The target is polyhydroxyalkanoic acid synthase from Alphaproteobacteria.

Target sequence: MGSPISVDLPHKLGAAEARRRIQNGIGGLDRHLPAGARAEHHWSGERMNLKVVALGQEVSATIDVEETYVRVQVQLPPFLSFFGSTIEGLLRRHGTELLEDRSGGRRSG

Starting nanobody, numbered sequentially along the chain: QLQLVESGGGLVQAGGSMRLSCAASRNIVYFGMGWHRQAPGKQRELVAKIFFDITALADSVKGRFTISRDNTKNTVYLQMNSLKVEDTAVYYCAAYDPGTHQEYWGQGTQVTVSS

All structures and outcomes here are computed rather than measured in an experiment.

## Round 1: K49V, I50R

Problem: In the binder's CDR2 loop, K49 rests on target F82 and F83, while I50 grazes F83. Do K49V and I50R improve complementarity?

Solution: No, predicted binding worsens, and no reliable pose emerges. Valine may be too short to replace lysine's hydrocarbon stem against the rings, though arginine could also contribute.

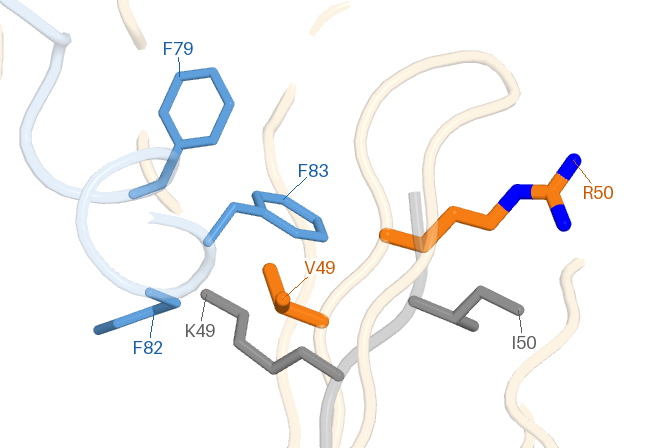
K49V and I50R near target F82 and F83, with old side chains gray, new ones orange and target residues blue. Dashes in these pictures mark polar contacts in a single prediction; the text goes by what most predictions agree on, which may be fewer bonds.

## Round 2: F52W, I54R, Y96F

Problem: Binder F52 contacts target P34 and L55, I54 meets target F83 and T86, and CDR3's Y96 meets target F79. Do F52W, I54R and Y96F leave binding better or worse?

Solution: Worse, by prediction, with the pose uncertain. Placing charged arginine against a largely nonpolar surface is one plausible cost.

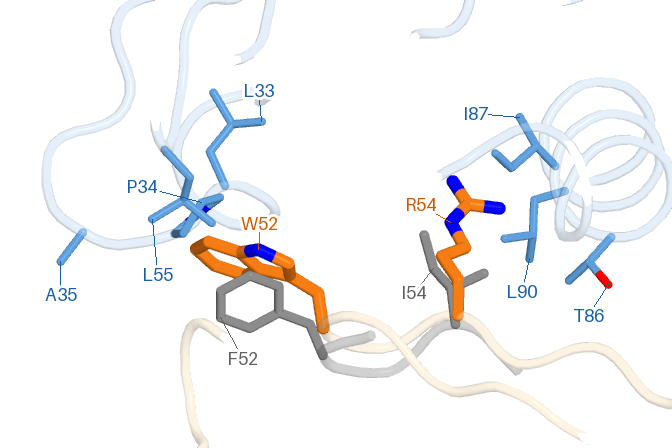
F52W and I54R laid onto the parent's pose, near target P34, L55 and T86.

## Round 3: F51L, L57Y

Problem: In CDR2, F51 nestles among target L55, F79, L80 and F83, while L57 skims target F82. How does predicted affinity respond to F51L and L57Y?

Solution: It falls, and the new contacts are unclear. Leucine probably fills this hydrophobic cluster less completely than a phenyl ring.

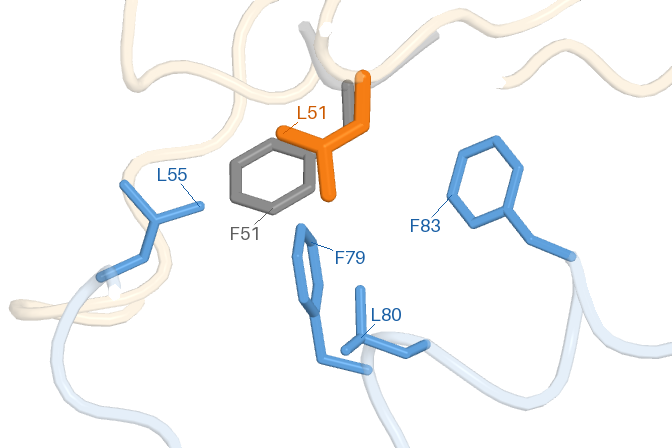
F51L with target L55, F79, L80 and F83.

## Round 4: A58Y, P98D

Problem: Binder A58 brushes target F82. CDR3's P98 lies against target L55, Q57 and F79, with a backbone hydrogen bond to Q57. Is binding gained or reduced with A58Y and P98D?

Solution: Reduced, in the model, with no dependable placement. Burying aspartate's charge may be costly, as may tyrosine's bulk.

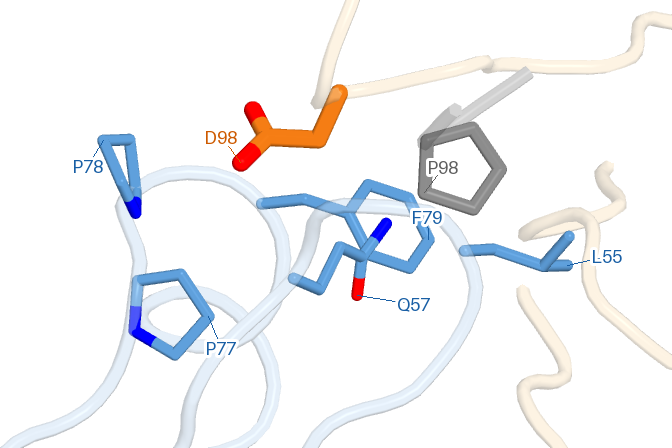
P98D with target L55, Q57 and F79.

## Round 5: F51L, I54L, L57Y

Problem: Binder F51 occupies the target's hydrophobic cluster, I54 touches its F83 and T86, and L57 grazes its F82. Would you expect F51L, I54L and L57Y to make the binder stick better?

Solution: No, predicted binding weakens, and the pose is unresolved. Adding I54L fails to rescue the round 3 pair, perhaps because the ring is still missing.

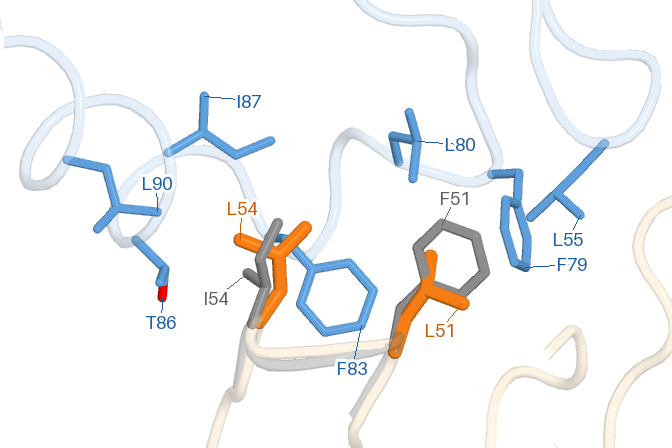
F51L and I54L with target L55, F79, F83 and T86.

## Round 6: A56S

Problem: CDR2's A56 sits against target loop residues F82 and F83. Does A56S improve the fit?

Solution: No, computed binding worsens, leaving no trustworthy pose. This lone substitution suggests that a polar hydroxyl is unwelcome beside the two rings.

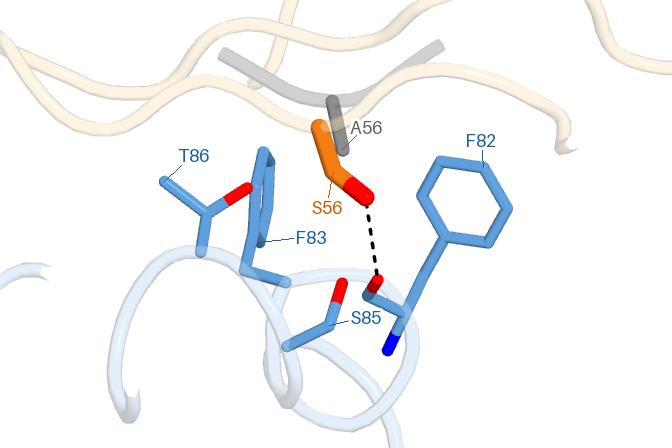
A56S with target F82 and F83.

## Round 7: I50L, P98L, G99N

Problem: Binder I50 and G99 lightly touch target F83 and L55 respectively, and P98 contacts target L55, Q57 and F79. Is binding better or worse with I50L, P98L and G99N?

Solution: Worse, as modelled, and contacts cannot be assigned. Leucine remains hydrophobic, so losing the backbone shapes of proline and glycine may matter more.

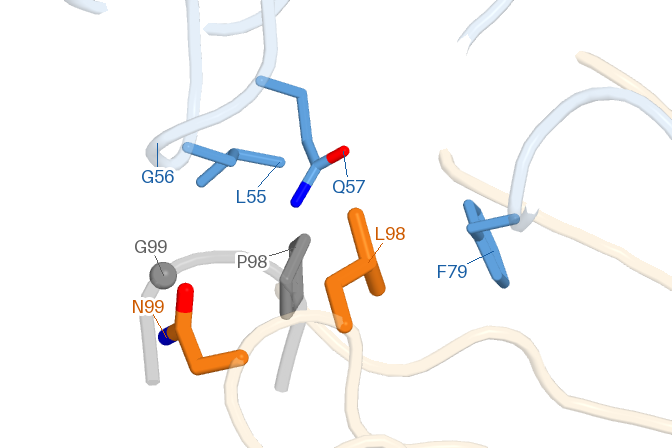
P98L and G99N with target L55, Q57 and F79.

## Round 8: P98Q

Problem: Binder P98 bridges target L55, strand residue Q57 and helix residue F79. What does P98Q do to predicted affinity?

Solution: It drops, with no convincing pose. Flexible, polar glutamine probably cannot reproduce proline's compact packing and backbone restraint.

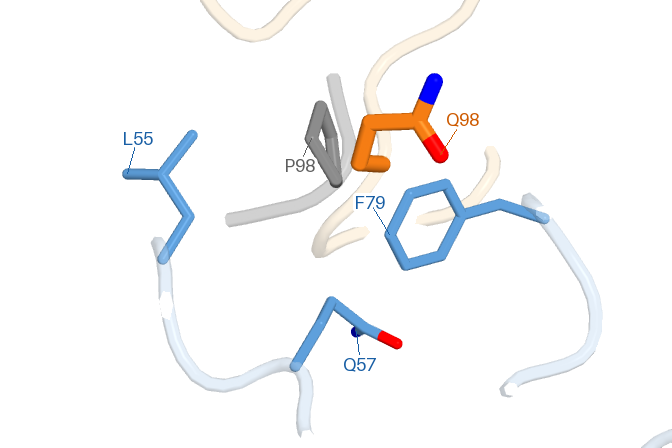
P98Q with target L55, Q57 and F79.

## Round 9: I54H, P98S

Problem: Binder I54 leans on target F83 and T86, and P98 on target L55, Q57 and F79. Is binding gained or reduced with I54H and P98S?

Solution: Predicted binding is reduced, so the starting design remains the parent sequence. The pose is uncertain, but both substitutions plausibly sacrifice nonpolar contact.

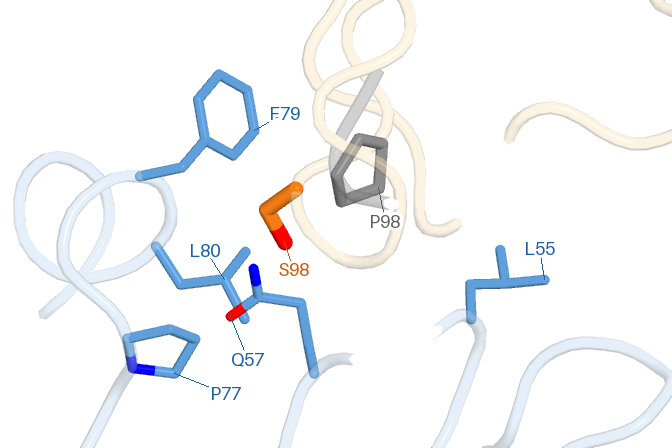
P98S with target L55, Q57 and F79.

## Round 10: G32V

Problem: G32, in the binder's CDR1, has no consistent contact with the target. In your view, does G32V help the binder stick?

Solution: Yes, predicted binding improves greatly, and G32V enters the parent sequence. Valine packs against target F79 and F83, although binder F52 loses contact with target L55. The branched side chain likely fills a hydrophobic gap that glycine leaves empty.

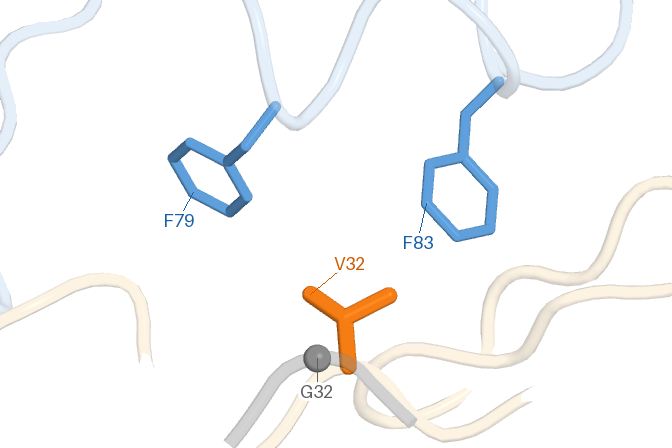
G32V with target F79 and F83.

## Round 11: Y30N, H101S

Problem: CDR1's Y30 covers target P34 and L55, while CDR3's H101 just reaches target Q57. Do Y30N and H101S improve complementarity?

Solution: Yes, modelled binding improves, and both carry forward. N30 retains only target L55, and S101 makes no lasting contact. The contacts do not explain this gain.

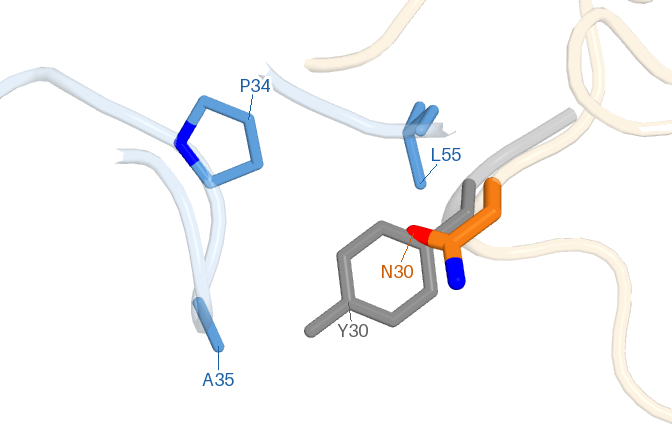
Y30N with target P34 and L55.

## Round 12: I54L, L57Y, A58V

Problem: Binder I54 now lies against target F83 and I87, while L57 and A58 skim target F82. Do I54L, L57Y and A58V leave binding better or worse?

Solution: Better, by prediction, and all three join the parent sequence. L54 and Y57 keep their predecessors' contacts, while V58 settles onto target F82. That added packing may be the benefit, though valine is not tested alone. I54L and L57Y also appear in round 5, which casts suspicion on F51L there, albeit in a different parent.

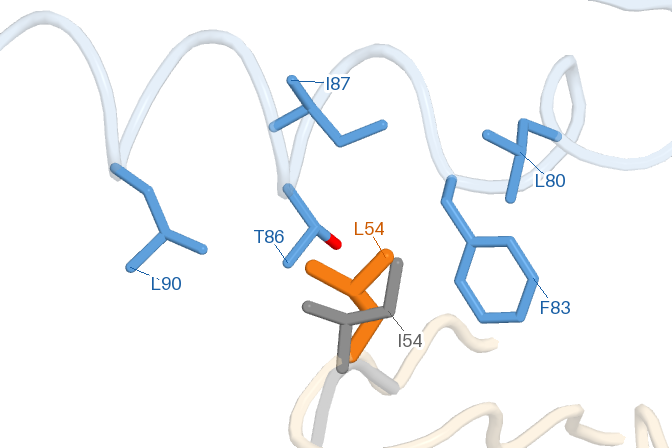
I54L with target F83 and I87.

## Round 13: V32W, F51W, L54W

Problem: Binder V32 touches target F79 and F83, F51 sits in the same cluster, and L54 meets target F83 and I87. How does predicted affinity change with V32W, F51W and L54W?

Solution: It falls sharply, and no credible pose remains. Three tryptophans probably overfill an already snug interface.

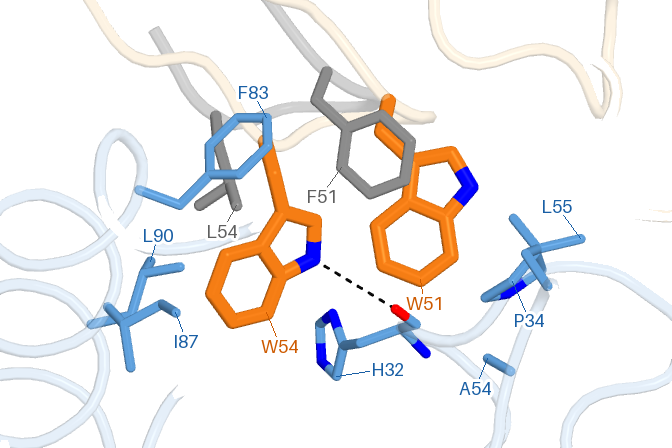
L54W and F51W with target L55, F83 and I87.

## Round 14: N30V, P98T, G99I

Problem: Binder N30 contacts target L55, which G99 only brushes. Binder P98 touches target L55 and F79 and hydrogen-bonds to Q57. Is binding gained or reduced with N30V, P98T and G99I?

Solution: Greatly reduced, in the model. V30 and I99 contact target L55, but T98 keeps only F79 and loses the hydrogen bond. Binder F51 also loses target L55, and V58 loses target F82. A reshaped CDR3 may shift the whole binder.

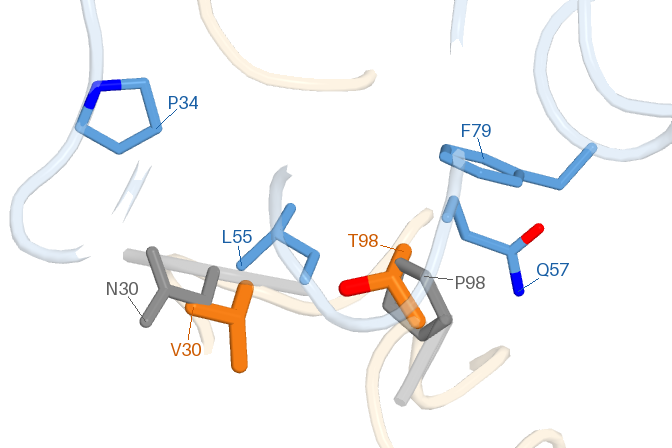
P98T and N30V with target L55, Q57 and F79.

## Round 15: I50M, L54I, V58Y

Problem: Binder I50 grazes target F83, L54 meets target F83 and I87, and V58 rests on target F82. Would you expect tighter binding from I50M, L54I and V58Y?

Solution: No, predicted binding worsens. M50 and I54 preserve the existing contacts, but Y58 only skims target F82. Tyrosine may be too large to sit where valine does.

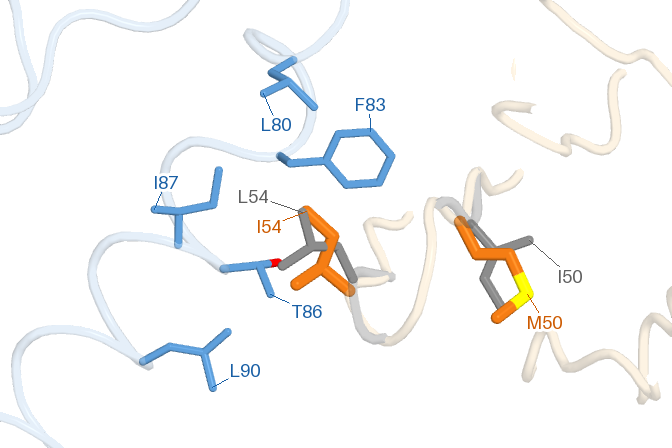
L54I and I50M with target F83 and I87.

## Round 16: K49Y, A56G

Problem: Binder K49 and A56 both press against target F82 and F83. Do K49Y and A56G improve the fit?

Solution: No, computed binding is far worse, with no reliable pose. Glycine removes a methyl group from the interface and tyrosine may crowd the rings, but their effects cannot be separated.

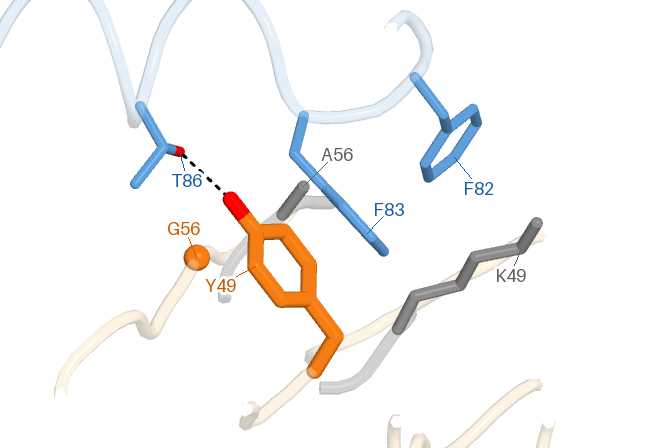
K49Y and A56G with target F82 and F83.

## What this target wants

The best design comes from round 12 and carries Y30N, G32V, I54L, L57Y, A58V and H101S. It has a confidently modelled interface and is predicted to bind far better than the start.

Final sequence: QLQLVESGGGLVQAGGSMRLSCAASRNIVNFVMGWHRQAPGKQRELVAKIFFDLTAYVDSVKGRFTISRDNTKNTVYLQMNSLKVEDTAVYYCAAYDPGTSQEYWGQGTQVTVSS

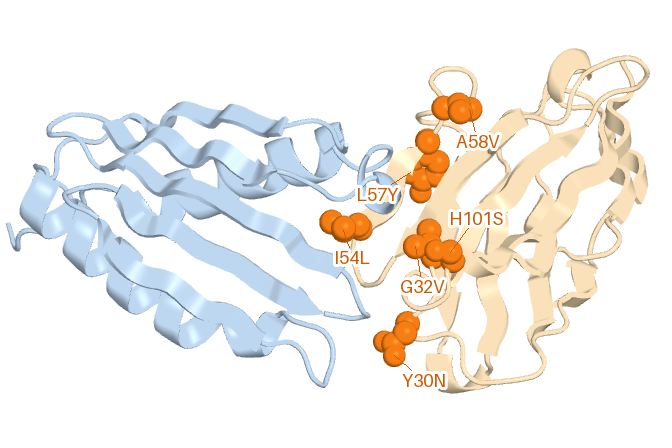
The final complex, with the target pale blue, the binder pale orange and side chains that differ from the start as orange spheres.

The predictions favor closely fitted nonpolar packing around target F79, F82 and F83. Valine at binder position 32 has the clearest support, filling in against the cluster that aromatic F51 also contacts. Binder L46, K49, small A56 and compact V58 cover target F82, while aliphatic L54 reaches target F83 and I87.

Around this core, binder Y96 meets target F79, N30 meets target L55, and F52 meets target P34. Backbone hydrogen bonds link binder T55 to target T86 and binder P98 to target Q57. Every variant replacing that proline fares worse.

The predictions directly disfavor serine at binder position 56 and glutamine at 98. Combined substitutions suggest, less firmly, avoiding replacement of K49 or F51, charged or polar side chains at 54, tyrosine at 58, and several tryptophans crowded into the core.